# Side-chain changes in a minibinder against a START-like domain

A tyrosine on one of the target's helices stood out at this site, touched at once by a phenylalanine, a proline and a tyrosine of the starting binder. Tryptophans and many acidic side chains lay elsewhere on the same surface. The target was a START-like domain-containing protein from Flavobacteriales, and the binder was a helical miniprotein of 74 residues.

Target sequence: MAKTKVHFEYPMHCQSEILYEYLASAEGLAEWFAEEVVEKGDDFYFSWNGGEPEKATMIRYKPESFVRYRWEVDEGTKNFFEMTIVIDEITNDLSLNITDFADEGDEEEVKQYWDNLIENLQIKLGAA

Starting binder sequence: SRRELARQLLAVARGSRGVSRRELLRRLRERYKAFAAAQGYFDPYHYNLLWRVYRWAETLPIEELIAFVARLAR

The predicted pose of the binder on its target:
Amino acid sequence: MAKTKVHFEYPMHCQSEILYEYLASAEGLAEWFAEEVVEKGDDFYFSWNGGEPEKATMIRYKPESFVRYRWEVDEGTKNFFEMTIVIDEITNDLSLNITDFADEGDEEEVKQYWDNLIENLQIKLGAA
Amino acid sequence: SRRELARQLLAVARGSRGVSRRELLRRLRERYKAFAAAQGYFDPYHYNLLWRVYRWAETLPIEELIAFVARLAR
Repeated sequence: MAKTKVHFEYPMHCQSEILYEYLASAEGLAEWFAEEVVEKGDDFYFSWNGGEPEKATMIRYKPESFVRYRWEVDEGTKNFFEMTIVIDEITNDLSLNITDFADEGDEEEVKQYWDNLIENLQIKLGAA
Repeated sequence: SRRELARQLLAVARGSRGVSRRELLRRLRERYKAFAAAQGYFDPYHYNLLWRVYRWAETLPIEELIAFVARLAR
């Protein structure tokens, strides 16, 4: 299964402390990433419309900086998705960098997936 | 709805007993594309459902996949 690492950058208009909470907590992720999120230690259970939960594990993190998750289906592989907060050294602009893995030929769909999810996140942060 | 997509992907899995893994994966993607086209807009939660089913379809035996997708369909 040839997976390609993909990387996307999104401007964010918020403080890194607030953004990190939306990336790394069940309550925050439930605002944009999934409809329901339950956190048990480093394991996160995502569900939609009361359906069967899907597990991802927070396998690496640094508060206010980044979080890396691995879906249960990817256990035993090198695949993950990572969300990294980057602050421009000169302008002090904040961006969110996404790293993910896509099948050959699926890169545009993965980009569209993240574009739409991050749009939801930006709306939630702007409304707050 | 995510449940309706799950039902359609379940039907694909049930109809794919005895086909190659490559053909099963192709059928799942095509069913999603048809579902998304009928909807007229992109929904990341629907795409996420396809991805979860697709990832399991890469490794699970067909009967285990059917059981998994049946739970998603309720």

All structures and shifts in binding were computed, and none was measured. Each design made one or two changes to the running best, which was initially the starting binder.

## K to R at position 33, L to Y at position 50

With K to R at position 33 and L to Y at position 50 in place, predicted binding rose sharply. Neither original residue had held a steady contact. R33, in helix 2, formed salt bridges with target D106 and E109 and a hydrogen bond to the G105 backbone, while Y50, in helix 3, only grazed target D106. Arginine's broad, charged tip plausibly suited this acidic patch, although neither change was tested alone. Both were carried forward.

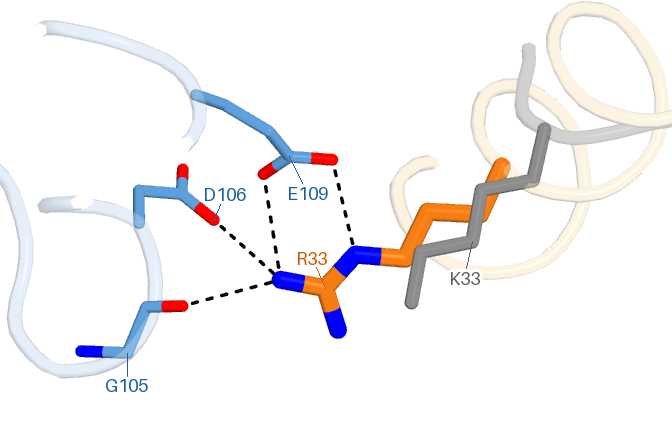
K to R at position 33, with the old side chain in gray, the new one in orange, and target G105, D106 and E109 in blue. Throughout, dashed lines are the polar contacts of just the one model drawn; a bond that most other predictions lack is treated as absent in the text.

## F to S at position 42

Against the target, F to S at position 42 made for a worse predicted binder. In the loop before helix 3, F42 had rested against target Q112, Y113 and N116. Serine kept Q112 and hydrogen-bonded to N116 through its own backbone, but lost Y113, suggesting that nonpolar bulk mattered here. F42 was retained.

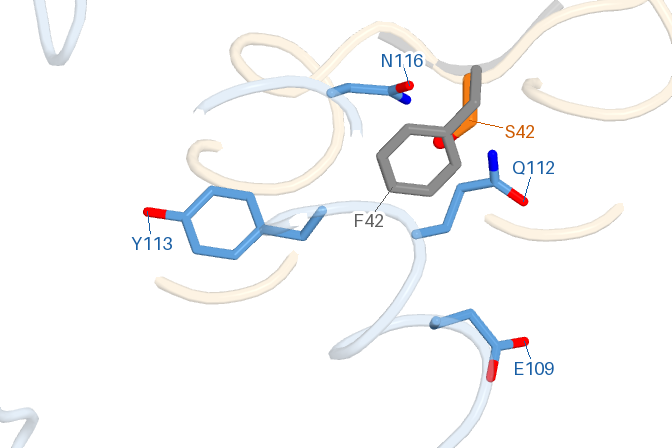
F to S at position 42, beside target Q112, Y113 and N116.

## P to W at position 44

The prediction for P to W at position 44 was that binding would be severely compromised. P44, at the start of helix 3, had nestled against target Y113, N116 and L117, and the variant could not be placed reliably on the target. Tryptophan was probably too large for that space, and proline may also have helped start the helix. The change was dropped.

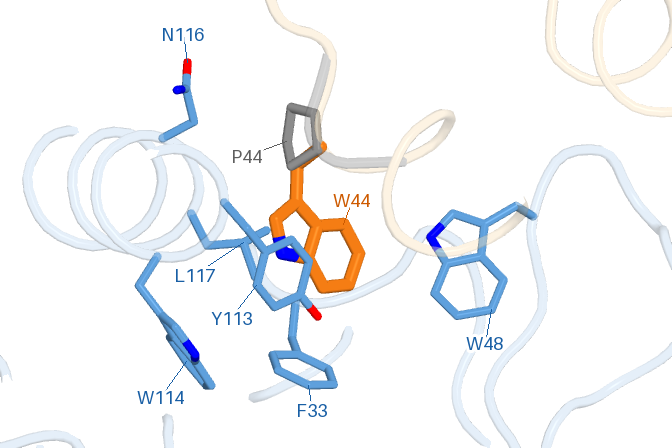
P to W at position 44, overlaid on the earlier pose among target F33, W48, Y113, N116 and L117.

## Y to L at position 47, L to M at position 72

The variant with Y to L at position 47 and L to M at position 72 was predicted to bind far less tightly than the running best. Y47, in helix 3, had lain against target E109 and Y113, whereas L72, in helix 4, had only brushed target E52. No dependable structure emerged to show which change did the damage, and neither was kept.

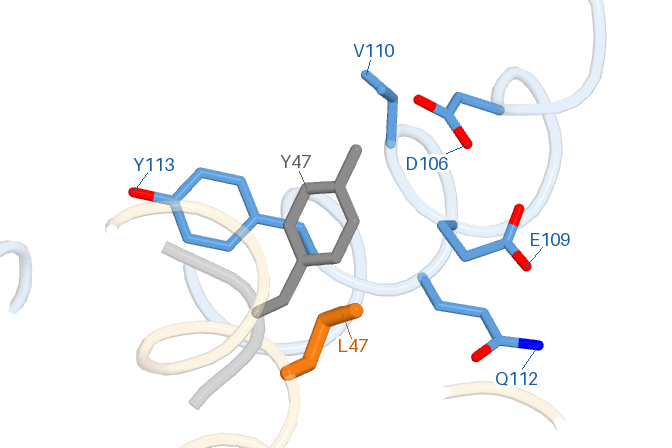
Y to L at position 47, with target D106, E109, V110 and Y113.

## Y to L at position 45, N to G at position 48

Y to L at position 45 with N to G at position 48 was a large predicted setback. Binder Y45 had hydrogen-bonded to the target's W32 backbone and touched F33, A34, E35 and W48, and binder N48 had also leaned on target W48. The variant's placement was uncertain. Glycine may have removed a contact and loosened helix 3, but its effect could not be separated from the leucine's. Both changes were dropped.

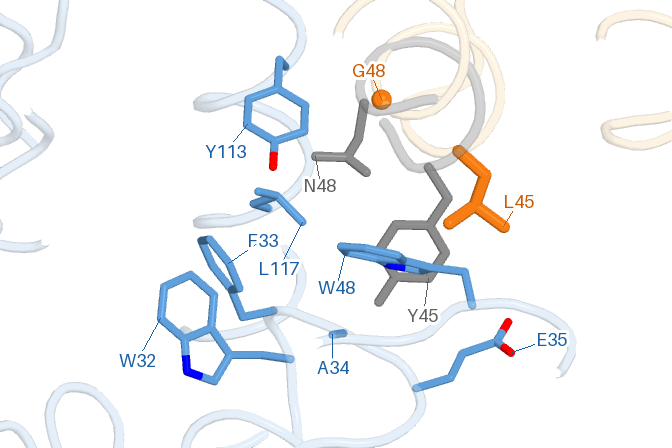
Y to L at position 45 and N to G at position 48, with target W32, F33, A34 and W48.

## T to R at position 59

T to R at position 59, set against the running best, gave the variant a large predicted advantage. T59, in helix 3, had made no lasting contact, but arginine reached the backbone of target V73 and E75, probably because it was long enough to donate hydrogen bonds there. Elsewhere, binder Y47 gained a hydrogen bond to target D106, and binder R55 engaged target D103 and the F101 backbone. The change was carried forward.

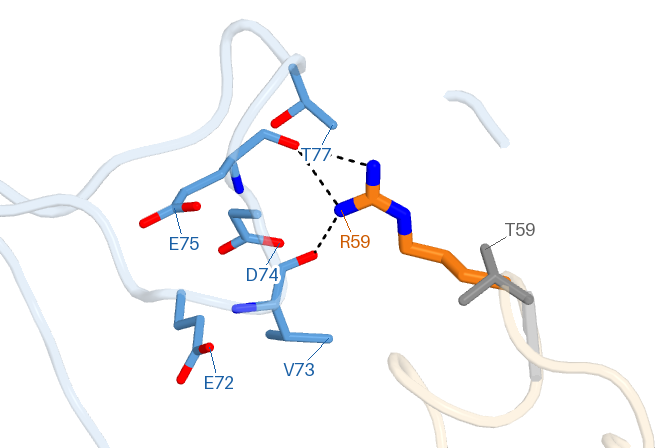
T to R at position 59, near target V73, D74 and E75.

## Y to A at position 45, R to K at position 59

With Y to A at position 45 and R to K at position 59 in place, predicted binding fell. Alanine still touched target W48 but lost W32 and A34. Lysine held the backbone of target V73 but not E75, consistent with a smaller hydrogen-bonding tip. This design alone could not apportion the loss, and the running best stood.

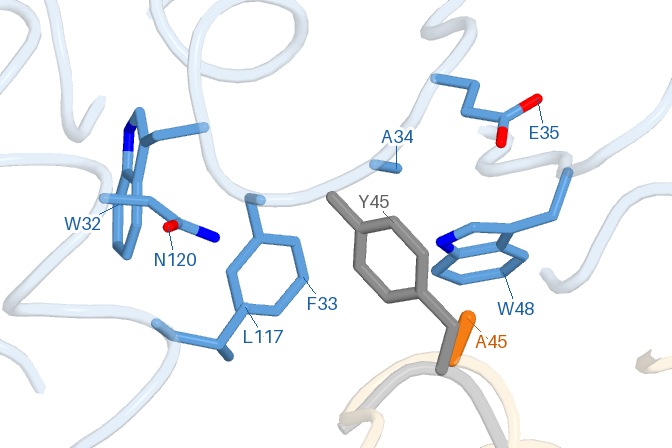
Y to A at position 45, with target W32, A34 and W48.

## F to N at position 42, Y to E at position 45

F to N at position 42 with Y to E at position 45 made for a much worse predicted binder. F42 had covered target E109, Q112 and Y113, while asparagine merely skimmed Q112. Glutamate kept none of the tyrosine's contacts, and the binder shifted on the target. Lost nonpolar surface and added negative charge near an acidic target could both have contributed. Neither change was kept.

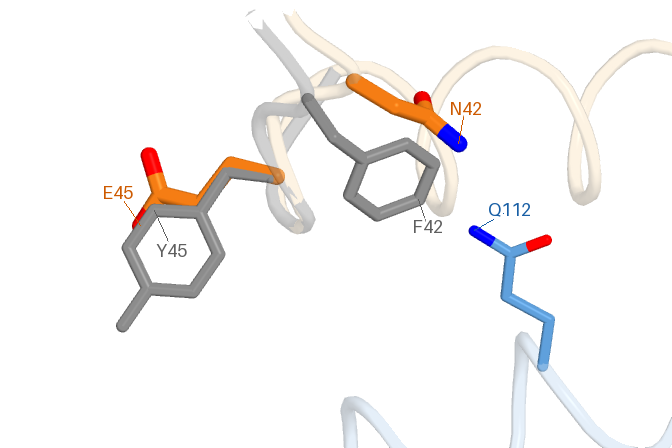
Y to E at position 45 and F to N at position 42 near target Q112, with the old binder overlaid on the new pose.

## W to R at position 51

The prediction for W to R at position 51 was that binding would improve. In helix 3, the tryptophan had rested on target W71 and V73. Arginine instead formed a salt bridge with target D100 and a hydrogen bond to the F101 backbone, so charge pairing was apparently worth more here than aromatic contact. In helix 1, binder R2 and R3 also picked up target E54 and the N49 backbone, respectively. The change was carried forward.

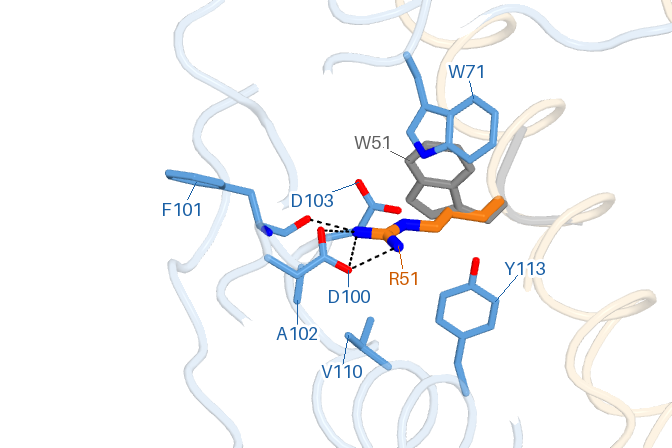
W to R at position 51, among target W71, D100 and F101.

## R to K at position 52, L to G at position 72

The variant with R to K at position 52 and L to G at position 72 was predicted to bind about as tightly as the running best. Lysine kept the arginine's contacts with target E54 and W71 and formed a salt bridge to E54. Glycine let go of target E52, and binder R71 lost its salt bridge there. Either these helix 4 contacts counted for little or the changes offset each other. Neither was adopted.

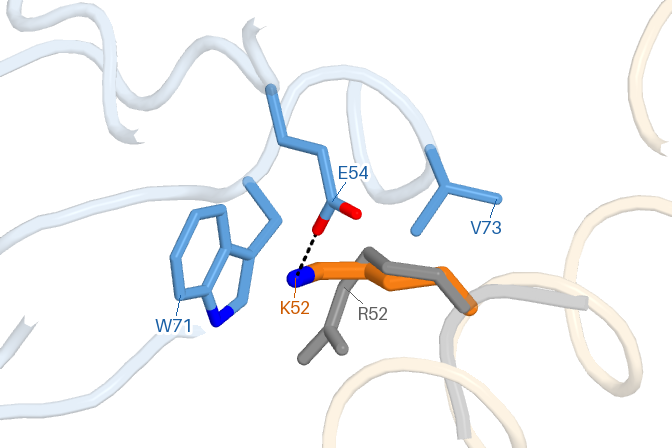
R to K at position 52, beside target E54, W71 and V73.

## F to L at position 42

F to L at position 42 was a wash in predicted binding. Leucine preserved the contacts with target E109, Q112 and Y113, and its backbone hydrogen-bonded to N116. Taken with the serine result, this suggested that the position needed a sizeable hydrophobic group, though not necessarily a ring. F42 stayed.

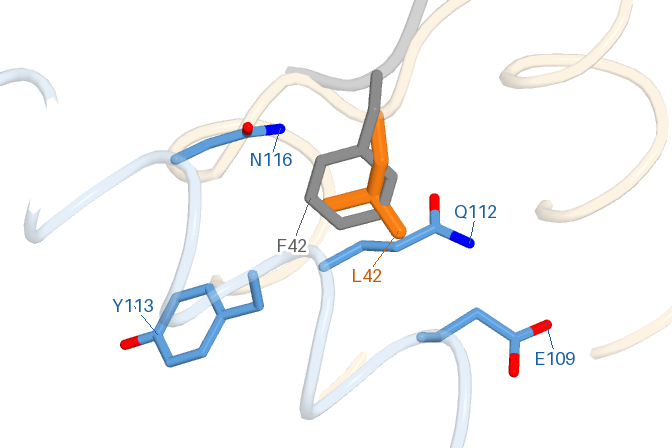
F to L at position 42, with target E109, Q112, Y113 and N116.

## N to H at position 48

N to H at position 48 versus the running best was a predicted tie. Asparagine had touched target W48 and hydrogen-bonded to E54. Histidine did the same, reached target W71 and hydrogen-bonded to Y113. Meanwhile binder R2 lost its salt bridge to target E54, and binder R52 traded target W71 for backbone hydrogen bonds. The richer local contacts brought no net benefit, and N48 remained.

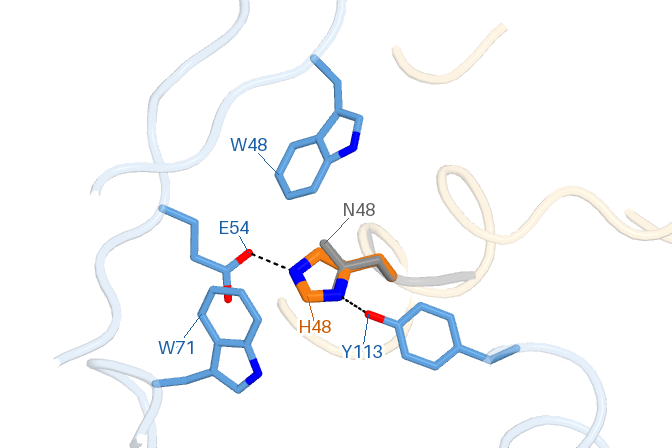
N to H at position 48, among target W48, E54, W71 and Y113.

## R to Y at position 52

With R to Y at position 52 in place, predicted binding stayed about level. Tyrosine lay against target E54 and W71, as arginine had, and also met V73. This helix 3 position therefore seemed not to require a positive charge. R52 was retained.

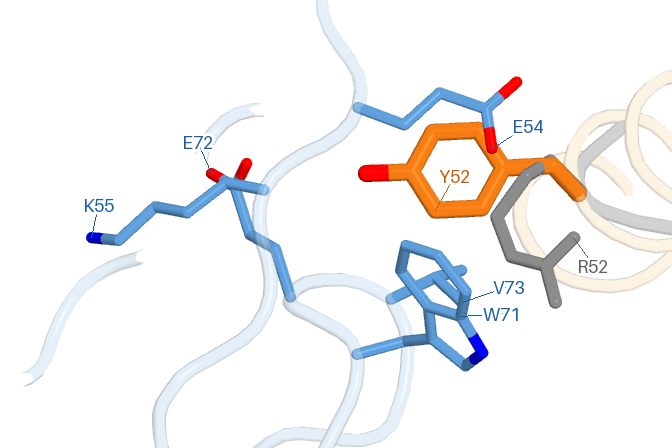
R to Y at position 52, beside target E54, W71 and V73.

## F to E at position 42, W to D at position 56

Against the target, F to E at position 42 with W to D at position 56 made for a far worse predicted binder. F42 had contacted target E109, Q112 and Y113, and W56, in helix 3, had covered target E72 and V73. The variant found no trustworthy binding position. Each change put an acid where a ring had met a target glutamate, so repulsion and lost packing were both plausible. Both changes were dropped.

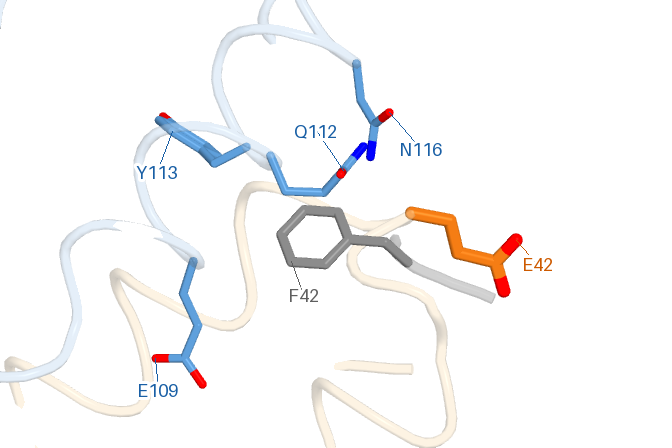
F to E at position 42, with target E109, Q112 and Y113.

## Y to E at position 41, Y to V at position 45

Y to E at position 41 with Y to V at position 45 was predicted to leave binding essentially untouched. Loop position 41 had no stable contact before or after. Valine kept target W48 but gave up F33, A34 and the hydrogen bond to W32, suggesting that those contacts mattered less than their extent implied. The running best stood.

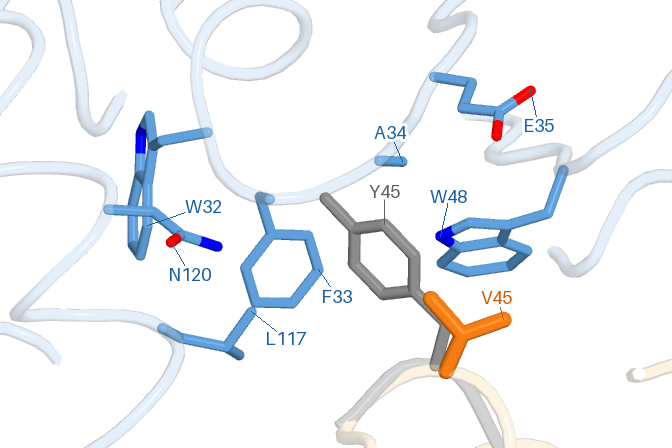
Y to V at position 45, with target W32, F33, A34 and W48.

## R to M at position 71

The variant with R to M at position 71 bound about as tightly as the running best, as modelled. Methionine still touched target E52 but could not form the salt bridge, and binder L72 lost its contact there. This part of helix 4 appeared to contribute little. R71 stayed.

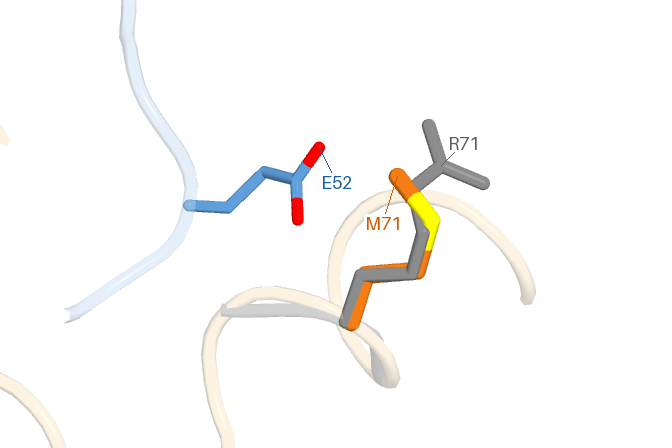
R to M at position 71, beside target E52.

## Y to A at position 45

Y to A at position 45, now on its own, was predicted to be a wash. Alanine kept only target W48, so the ring and its hydrogen bond seemed dispensable. That pointed to the lysine at position 59 as the cause of the earlier paired loss, although the binder had since gained R51. Y45 was retained.

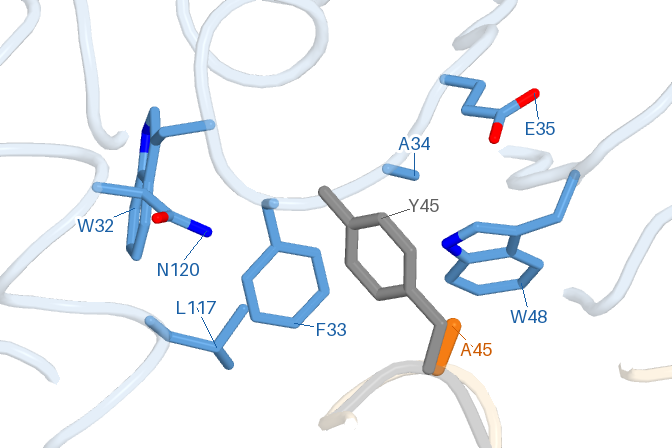
Y to A at position 45, near target W32, F33, A34 and W48.

## Y to M at position 47

Y to M at position 47 tied with the running best in predicted binding. Methionine held target E109 and Y113 but lost V110 and the hydrogen bond to D106, while binder R51 and Y50 picked up contacts with V110 and D106, respectively. A long, flexible nonpolar chain apparently could stand in for the ring. Branched leucine may have fitted less well, but it was never tried alone. Y47 remained.

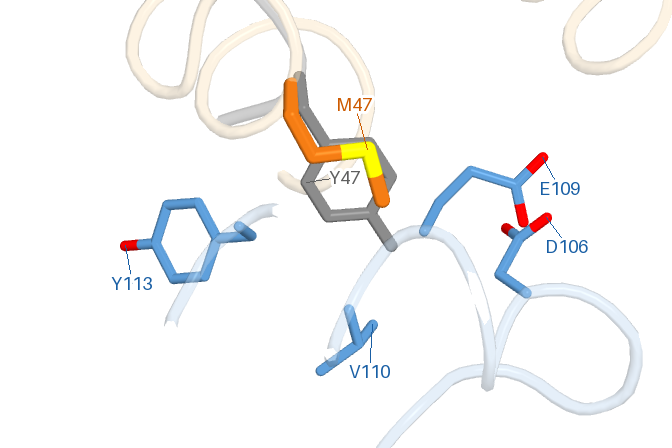
Y to M at position 47, with target D106, E109, V110 and Y113.

## Y to E at position 47, R to V at position 59

With Y to E at position 47 and R to V at position 59 in place, predicted binding fell steeply. The complex could not be modelled with confidence. Glutamate would have faced target D106 and E109, the tyrosine's acidic partners, and valine's side chain could not replace the hydrogen bonds to target V73 and E75. Either could have explained the loss, and neither was kept.

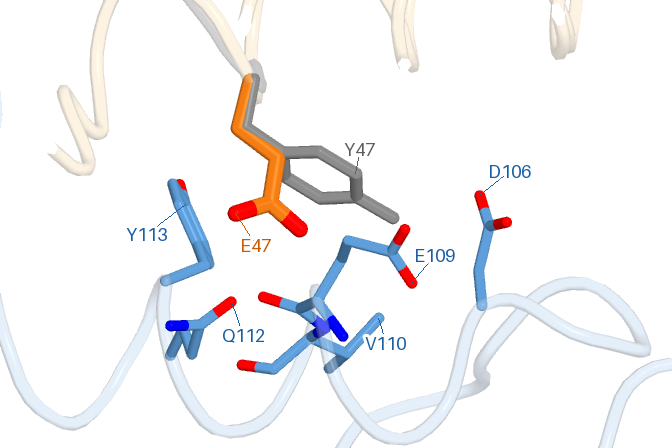
Y to E at position 47, overlaid on the earlier pose beside target D106, E109 and Y113.

## The final design and what the target favored

The best design overall combined K to R at position 33, L to Y at position 50, W to R at position 51 and T to R at position 59. It was predicted to bind far better than the start, with a confidently modelled interface.

Final binder sequence: SRRELARQLLAVARGSRGVSRRELLRRLRERYRAFAAAQGYFDPYHYNLYRRVYRWAERLPIEELIAFVARLAR

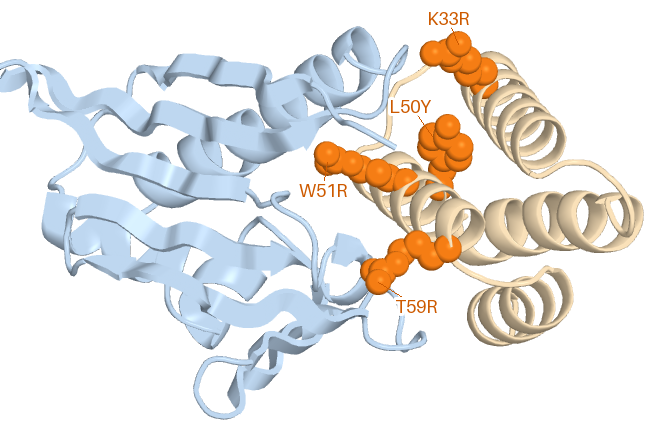
The whole final complex, with the target in pale blue, the binder in pale orange and the side chains that differ from the start as orange spheres.

The predictions favored arginines that reached the target's acids and backbone: binder R51 at target D100 and F101, binder R59 at target V73 and E75, and probably binder R33, tested only alongside Y50, at target G105, D106 and E109. Around target Y113, they favored a sizeable hydrophobic residue at binder position 42 (F or L), the compact proline at 44, and Y or M at 47.

Binder positions 45, 52 and 71 tolerated quite different side chains, and 48 accepted histidine, all without predicted gain. The predictions argued against a small polar residue at 42 and a bulky one at 44. On the weaker evidence of paired changes, they also argued against glycine at 48, replacing the arginine at 59, and acids at 42, 45, 47 or 56, where they would face an already acidic target.